# Fitting a minibinder to LysR

How can a small helical protein cover a surface that mixes oily side chains with charged groups and exposed backbone? Nonpolar patches favor being shielded from water, while polar groups that lose their water need new partners. This site on the transcriptional activator protein LysR poses that problem for a 70-residue minibinder.

Target sequence: MRLRHIEVFQAIVQTGSISAAARLLNVSQPNISRVLNHAEQQLGFALFERRIQGMSVTAEGRRLLPEVEDLYQRLQSITQLTEQLRRGEGQIVRVGAAHAFGQMVLAPALVTWRQQVASVSVELVTEHFKTLCQMILENQLDFALVFGQQVDADLLAEPLFQSSMVALLPLNHPQHEPVSLEWLCSNNLLMMQTQDPLGRVLHRALRDKKLNPAVSLSIKTYSVIADMVLAGGGVGVVDLFTACRYADQLKLLPVAQPLPFEVMLISRRDKPQSQSTLQLKQVIRNRLWEIARQCEAQFLVEKAS

Starting binder sequence: SRRLTPRQVLRMGIAWVRVLRVFDPDRFRDRLRRAGYDLPEADVRELKRLEAAGDFDGIEALLREIARRQ

Predicted starting complex, target first:
Amino acid sequence: MRLRHIEVFQAIVQTGSISAAARLLNVSQPNISRVLNHAEQQLGFALFERRIQGMSVTAEGRRLLPEVEDLYQRLQSITQLTEQLRRGEGQIVRVGAAHAFGQMVLAPALVTWRQQVASVSVELVTEHFKTLCQMILENQLDFALVFGQQVDADLLAEPLFQSSMVALLPLNHPQHEPVSLEWLCSNNLLMMQTQDPLGRVLHRALRDKKLNPAVSLSIKTYSVIADMVLAGGGVGVVDLFTACRYADQLKLLPVAQPLPFEVMLISRRDKPQSQSTLQLKQVIRNRLWEIARQCEAQFLVEKAS
Amino acid sequence: SRRLTPRQVLRMGIAWVRVLRVFDPDRFRDRLRRAGYDLPEADVRELKRLEAAGDFDGIEALLREIARRQ
Repeated sequence: MRLRHIEVFQAIVQTGSISAAARLLNVSQPNISRVLNHAEQQLGFALFERRIQGMSVTAEGRRLLPEVEDLYQRLQSITQLTEQLRRGEGQIVRVGAAHAFGQMVLAPALVTWRQQVASVSVELVTEHFKTLCQMILENQLDFALVFGQQVDADLLAEPLFQSSMVALLPLNHPQHEPVSLEWLCSNNLLMMQTQDPLGRVLHRALRDKKLNPAVSLSIKTYSVIADMVLAGGGVGVVDLFTACRYADQLKLLPVAQPLPFEVMLISRRDKPQSQSTLQLKQVIRNRLWEIARQCEAQFLVEKAS
Repeated sequence: SRRLTPRQVLRMGIAWVRVLRVFDPDRFRDRLRRAGYDLPEADVRELKRLEAAGDFDGIEALLREIARRQ
């Protein structure tokens, strides 16, 4: 099966018709039909069935489709890289982040950085860790800001910040001392999922103390934990940056036992970084520390009742 | 609402540094002042020096020493 056959197969699947595929590929409809017929002849089986309402993928075509889609995505990645190499500018920096970092860290950091590098465009996405790693490996992102965890050998992980998770309480809660894990469990602790590095830290700490929180819910998203605390649903434990976002609406207290987390920048190991990318990394590092210092001061401010 | 005492502010600062390893000397000084304790200039300078060096164990130790004087 040749590359041209794969392109035609993918185009027909994507558009649903030979005529639309011909427009997508900038060739004639007879050309598409001829290439498809050659592909099916070489394979010894059909990829499409011709129906009254158009083209439908055969059982054999459906078995091939995942592999064809993966190959097509890799071809698109090569095309994008070739264009980046040819151009050199109209530069676009593509940045990914875990959801905790988008508003508090990356948005302000990008504004500051763009004042220093006016000719660069920026794309920002927030995604889950595995998606971010895949996007970096496929050259869809230049780097991503994530919570510390093990990464693929083809990724470079660069620590930027270390701290501990923070307790979230209702704003007017009378507690003003650091809280223990025991206290949290006795006060309707909203539990985090174990799939994520901070959730694993919390669950391990509770297990080591043989604690079982009374709340049966498992929360997947840090900001949802904070919103549930706002709604009177209990108490939470989240990363410092999520906590800082709610500093005017919730009471933030240290947890007596350290619940460590790390912030990392991940990038492709075999890809050199531009000077503008190195500048952005430094602005992000400075922003992380600035937020952390400001958030600490807010913990020590008396709240008006 | 109830104001924190200088002892409470110091205890919170110690816990914050020990656990979170983040500290702002100027904001902490202001917090203590609002609680009724004006931190001596020598202690502020030393806290700033330790913070600039990233010496959070040193900050914790100095805050504990300041707390013992209370």

Every structure and binding outcome here comes from computation, with no experimental measurement behind it. Each step swaps binder residues in the reference, meaning the best design so far, which is initially the starting binder.

## Step 1

Problem: What follows from Arg11His and Ala15Thr in helix 1, together with Arg31Met in helix 2?

Solution: Predicted binding is reduced. In the reference, Arg11 forms a salt bridge with target Glu177, Ala15 rests on target Pro178, and Arg31 hydrogen-bonds to the backbone of target Ala297 and Leu300. The variant cannot be placed reliably. Losing the arginines' polar links is a plausible cause, but the swaps cannot be judged separately.

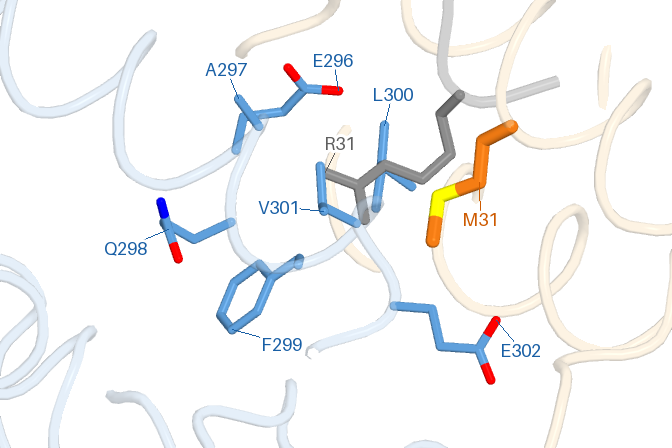
Arg31Met is shown with the old side chain gray, the new one orange and target residues blue, including Ala297, Leu300 and Val301. In every panel, a dashed line is a polar contact in that particular model; the text counts only contacts that most of the models share.

## Step 2

Problem: How does Glu51Asn, in helix 3, affect the complex?

Solution: The swap is predicted to destabilize it. Glu51 pairs with the positive charge of target Arg293. Asparagine is shorter and neutral, so it cannot keep that salt bridge, a likely explanation even though the variant's pose is uncertain.

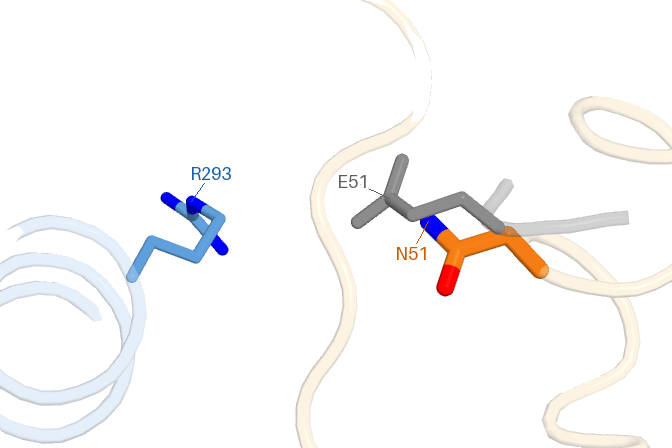
Glu51Asn is shown beside target Arg293.

## Step 3

Problem: How do Met12Arg and Leu20Phe in helix 1 fare alongside Asp24Asn in the following loop?

Solution: The variant underperforms in silico, with no dependable pose. Met12 lies against target Glu177, Pro178 and Pro254, and Leu20 against target Ser164 and Val166, while Asp24 only grazes the target. A charge beside the prolines or extra bulk at position 20 may fit poorly, but neither is tested alone.

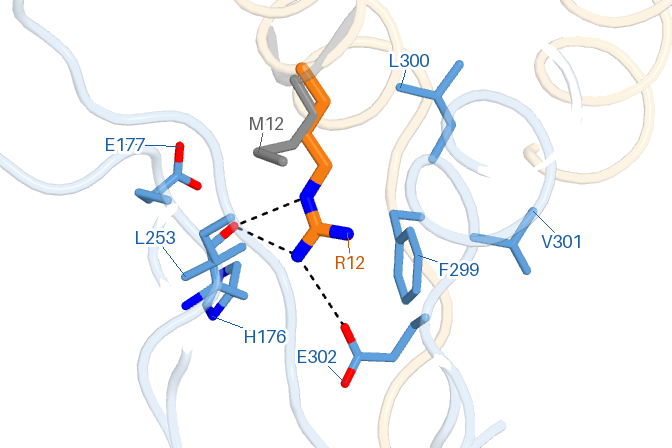
Met12Arg is shown with target residues including His176, Glu177, Leu253 and Phe299.

## Step 4

Problem: What does Trp16Gln do in helix 1?

Solution: It reduces predicted binding. The broad ring of Trp16 contacts target Leu240, Pro254, Glu296 and Phe299, a mostly nonpolar group. Smaller, polar glutamine probably cannot cover that surface, and the model finds no convincing placement for the variant.

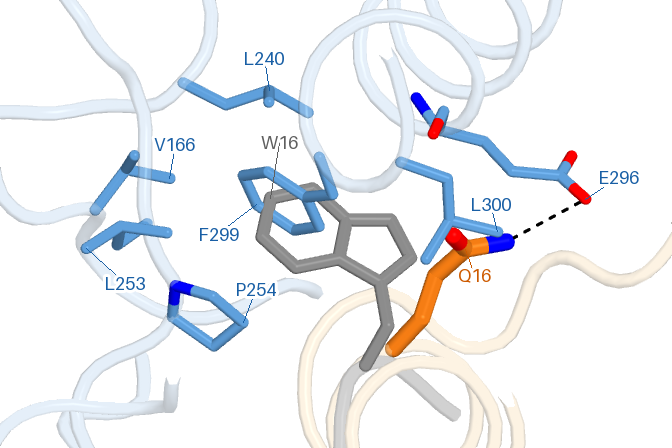
Trp16Gln is shown among target residues including Leu240, Pro254, Glu296 and Phe299.

## Step 5

Problem: What is the effect of Leu4His in the binder's opening loop?

Solution: This design underperforms in silico. Leu4 hydrogen-bonds to target Glu302 through its backbone, which histidine could also do. With no reliable pose for the variant, the contacts do not explain the loss.

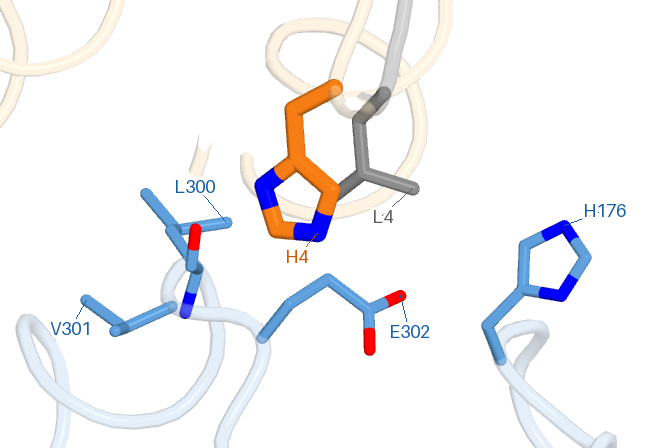
Leu4His is shown near target His176, Leu300, Val301 and Glu302.

## Step 6

Problem: How does the design respond to Leu20Glu, at the end of helix 1?

Solution: Predicted binding is reduced, and the pose becomes uncertain. Leu20 touches target Ser164 and Val166, and its backbone hydrogen-bonds to target Ser163. Glutamate probably pays a price for bringing a charge onto this uncharged patch.

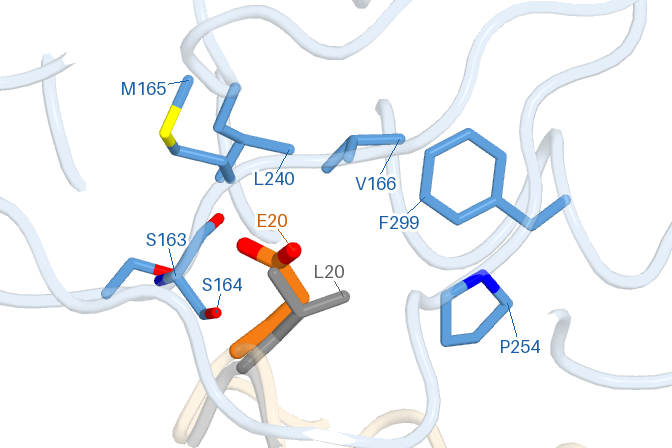
Leu20Glu is laid onto the earlier design's pose, near target Ser163, Ser164, Val166 and Leu240.

## Step 7

Problem: What happens with Val22Asp, in the loop after helix 1?

Solution: The swap is predicted to destabilize the complex, so the starting binder remains the reference. Val22 nestles against target Ala292 and Arg293. Aspartate could in principle pair with that arginine, but no trustworthy pose emerges, suggesting that nonpolar contact matters more here.

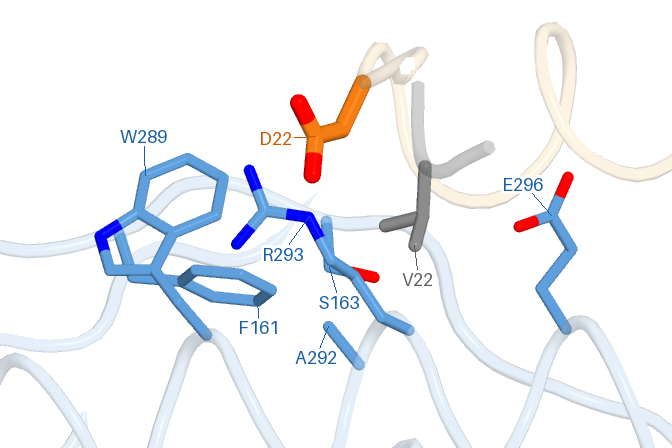
Val22Asp is shown with target residues including Trp289, Ala292, Arg293 and Glu296.

## Step 8

Problem: What does Val19Asn do near the end of helix 1?

Solution: Predicted binding is greatly improved, and this variant becomes the reference. Val19 only skims the target, whereas Asn19 fits against target Ser164 and Pro258 and hydrogen-bonds to the backbone of target Val255. Its short amide appears to give that backbone a partner that valine's side chain cannot. Elsewhere, Met12 and Trp16 gain contact with target Leu253, while Leu20 loses its links to target Ser163 and Val166.

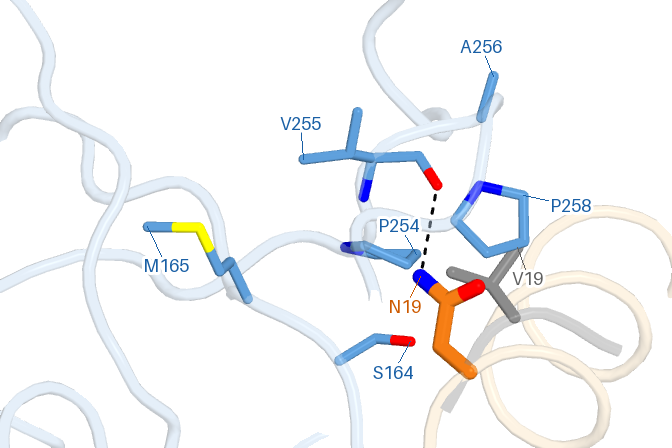
Val19Asn is shown among target residues including Ser164, Val255, Ala256 and Pro258.

## Step 9

Problem: How does Arg2Gly in the opening loop perform with Arg11Met in helix 1?

Solution: The pair outperforms the reference in silico, and both swaps carry forward. Position 2 makes only glancing contact, with target His176 before and target Ser305 after. Met11 gives up the salt bridge to target Glu177 and merely brushes target Pro178. These contacts do not explain the gain.

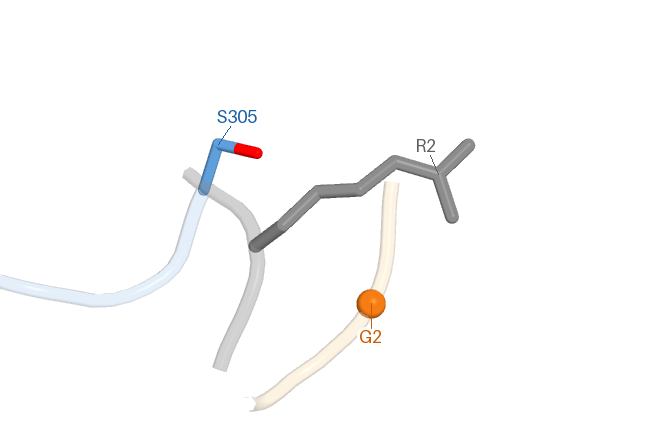
Arg2Gly is shown near target Ser305, with the old binder laid onto the new pose.

## Step 10

Problem: What comes of combining Gln8Glu and Asn19Val in helix 1?

Solution: Predicted binding is sharply reduced, with no credible pose. In the reference, Gln8 hydrogen-bonds to target His176 and Glu177, and Asn19 to target Ser164 and Val255. Removing the Asn19 amide probably undoes the gain of step 8, although Glu8 may also repel target Glu177.

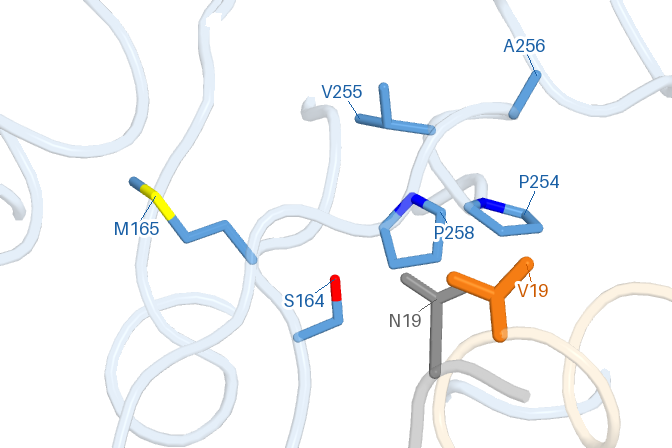
Asn19Val is shown with target residues including Ser164, Val255 and Pro258.

## Step 11

Problem: How does Leu20His, at the end of helix 1, compare with the reference?

Solution: It underperforms by a wide margin in silico. In the current reference, Leu20 contacts target Leu240 and Cys295. His20 instead hydrogen-bonds to target Ser163 and leans on target Ser164. Trp16 also loses contact with target Val166, Leu252 and Leu253 while gaining target Leu240. The new hydrogen bond apparently fails to repay the lost nonpolar packing in this design.

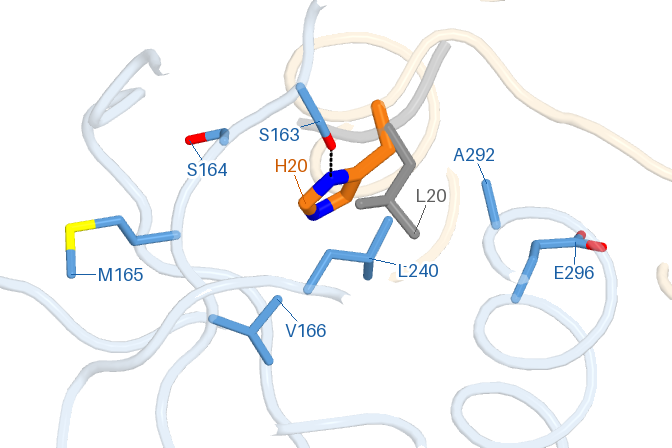
Leu20His is shown near target Ser163, Ser164, Val166 and Leu240.

## Step 12

Problem: What does Val22Gly do in the loop between helices 1 and 2?

Solution: It is predicted to destabilize the complex severely. Val22 sits against target Trp289, Ala292, Arg293 and Glu296. The variant adopts a different pose, in which the Gly22 backbone hydrogen-bonds to target Glu262. Removing the side chain probably both frees the loop and takes away an anchor.

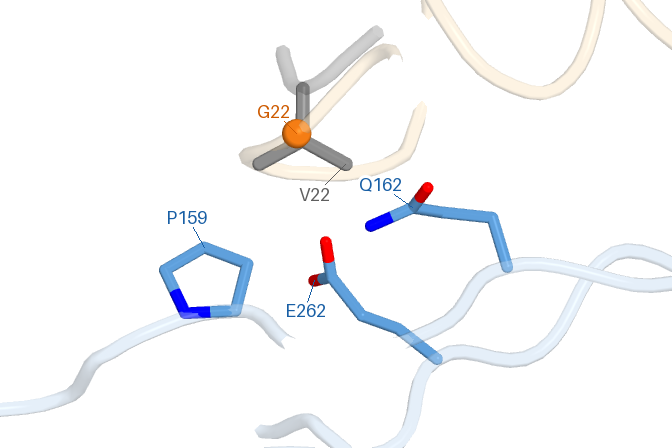
Val22Gly is shown with target Pro159, Gln162 and Glu262, with the old binder laid onto the new pose.

## Step 13

Problem: How do Met12Leu in helix 1 and Val22Leu in the following loop fare together?

Solution: Predicted binding is greatly reduced. Leu12 keeps methionine's contacts with target Glu177, Pro178 and Pro254 but misses target Leu253 and Phe299. Leu22 touches the same residues as valine, while Asn19 loses its backbone hydrogen bonding to target Ser164. Branched Leu12 may lack reach, or larger Leu22 may nudge the helix; the step cannot distinguish these.

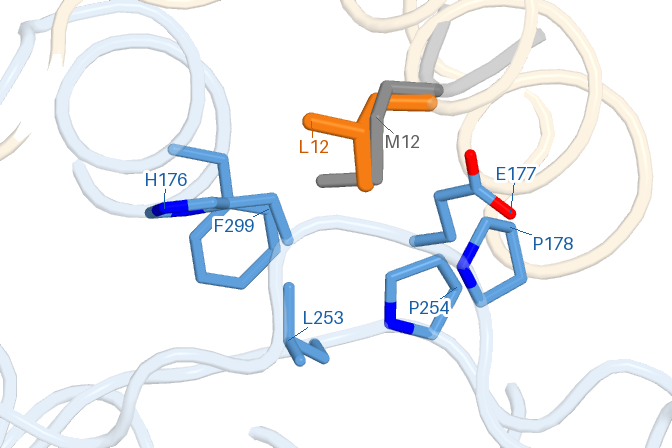
Met12Leu is shown among target residues including Pro178, Leu253, Pro254 and Phe299.

## Step 14

Problem: What results from Met11Arg, Gly13Gln and Leu20His, all in helix 1?

Solution: Together they are predicted to stabilize the complex, and all three enter the reference. Arg11 restores the salt bridge to target Glu177. Gln13 hydrogen-bonds to target Glu296, where glycine hardly reached the target. His20 again trades target Leu240 and Cys295 for target Ser163 and Ser164, and binder Arg27 gains a salt bridge to target Glu296.

Because Leu20His alone fares badly in step 11, the other swaps probably offset or accommodate it. No single swap can take the credit.

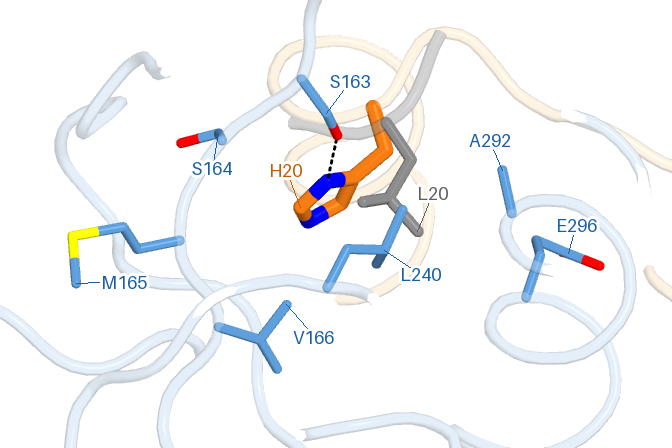
Leu20His is shown with target residues including Ser163, Ser164, Leu240 and Glu296.

## Step 15

Problem: What is the effect of Met12Gln with His20Phe in helix 1?

Solution: The variant strongly underperforms in silico. Met12 spans target His176, Glu177, Pro178, Leu253, Pro254 and Leu300. Gln12 keeps only the Leu300 packing and adds a hydrogen bond to the backbone of target His176. Phe20 gains target Val166 and Leu240 but loses the hydrogen bond to target Ser163. Lost nonpolar coverage at position 12 is a plausible cause, though either swap may contribute.

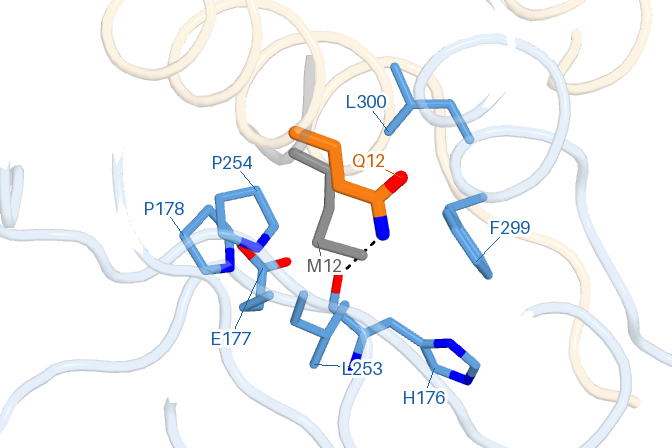
Met12Gln is shown near target His176, Pro178, Leu253 and Leu300.

## Step 16

Problem: How does the complex respond to Val9Glu and Arg11Tyr in helix 1?

Solution: The pair is predicted to destabilize it greatly, leaving the pose unresolved. Val9 has only marginal contact with target Leu300, while Arg11 pairs with target Glu177. Adding a negative charge and removing a positive one may suit this glutamate-bearing surface poorly. Step 9 cautions against blaming the salt bridge alone.

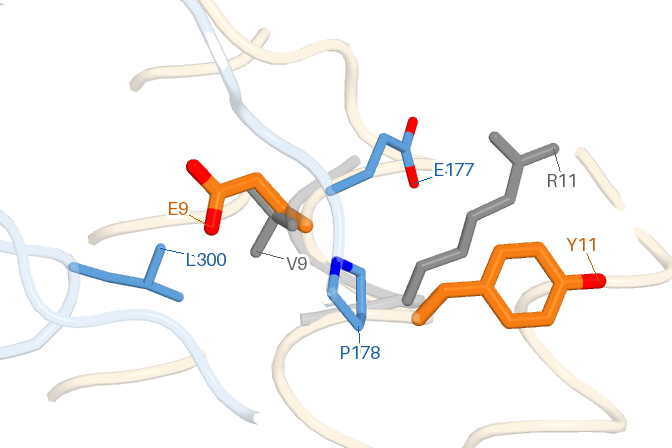
Arg11Tyr and Val9Glu are laid onto the earlier design's pose beside target Glu177, Pro178 and Leu300.

## Step 17

Problem: What follows from Arg11His and Trp16Ile in helix 1, with Arg27Ile in helix 2?

Solution: Predicted binding is steeply reduced, and the binder cannot be positioned with confidence. In the reference, Arg11 and Arg27 form salt bridges to target Glu177 and Glu296, respectively, and Trp16 covers target Val166, Pro254, Cys295, Glu296 and Phe299. Losing the ring probably hurts, as in step 4, but both charges disappear with it.

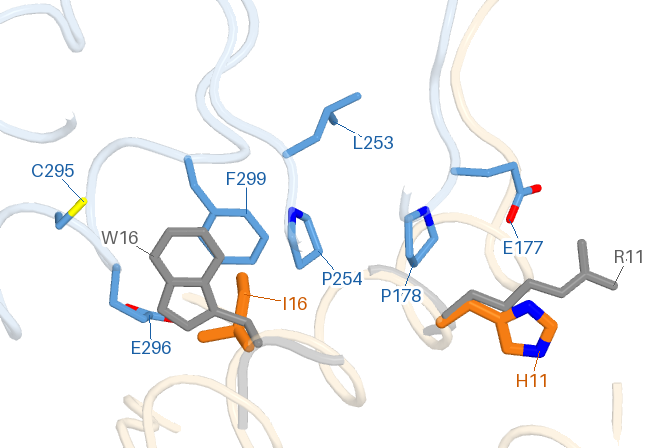
Trp16Ile and Arg11His are laid onto the earlier design's pose near target Glu177, Pro254, Cys295 and Phe299.

## The best design

The step 14 variant ranks highest, with predicted binding greatly improved over the start. It differs from the starting binder by Arg2Gly, Gly13Gln, Val19Asn and Leu20His.

Final binder sequence: SGRLTPRQVLRMQIAWVRNHRVFDPDRFRDRLRRAGYDLPEADVRELKRLEAAGDFDGIEALLREIARRQ

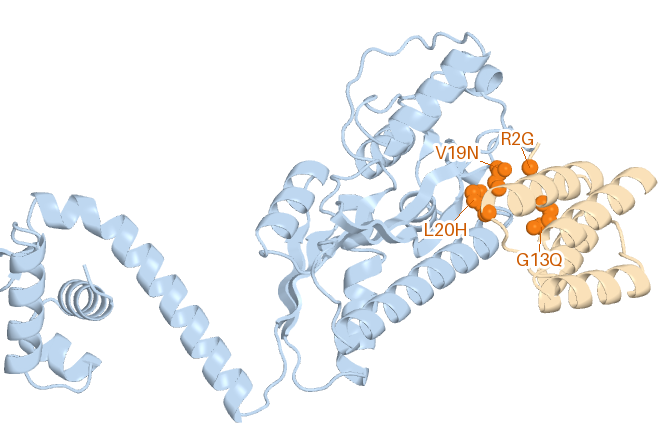
The whole final complex is shown with the target pale blue, the binder pale orange and the side chains that differ from the start as orange spheres.

## What this target wants

The predictions favor a nonpolar center on binder helix 1: long, flexible Met12 and broad, aromatic Trp16, covering the surface around target Pro178, Pro254 and Phe299. Beside them, they favor a short amide at binder position 19 that hydrogen-bonds to the backbone of target Val255, the one swap that helps in isolation. Compact Val22 in the following loop suits the target helix at Ala292 and Arg293.

Around that center, the best model supplies polar partners. Binder Arg11 meets target Glu177, although that bridge is not indispensable, and binder Gln13, Arg27 and Arg31 gather at target Glu296. Binder position 20 depends on context, with histidine favored over leucine only in a design that also gains Arg11 and Gln13.

The predictions disfavor acidic residues at binder positions 20 and 22, glycine at 22 and loss of the Trp16 ring, as well as Leu4His and Glu51Asn in the starting binder. Every variant that replaces Met12 also underperforms in silico, though each carries other swaps.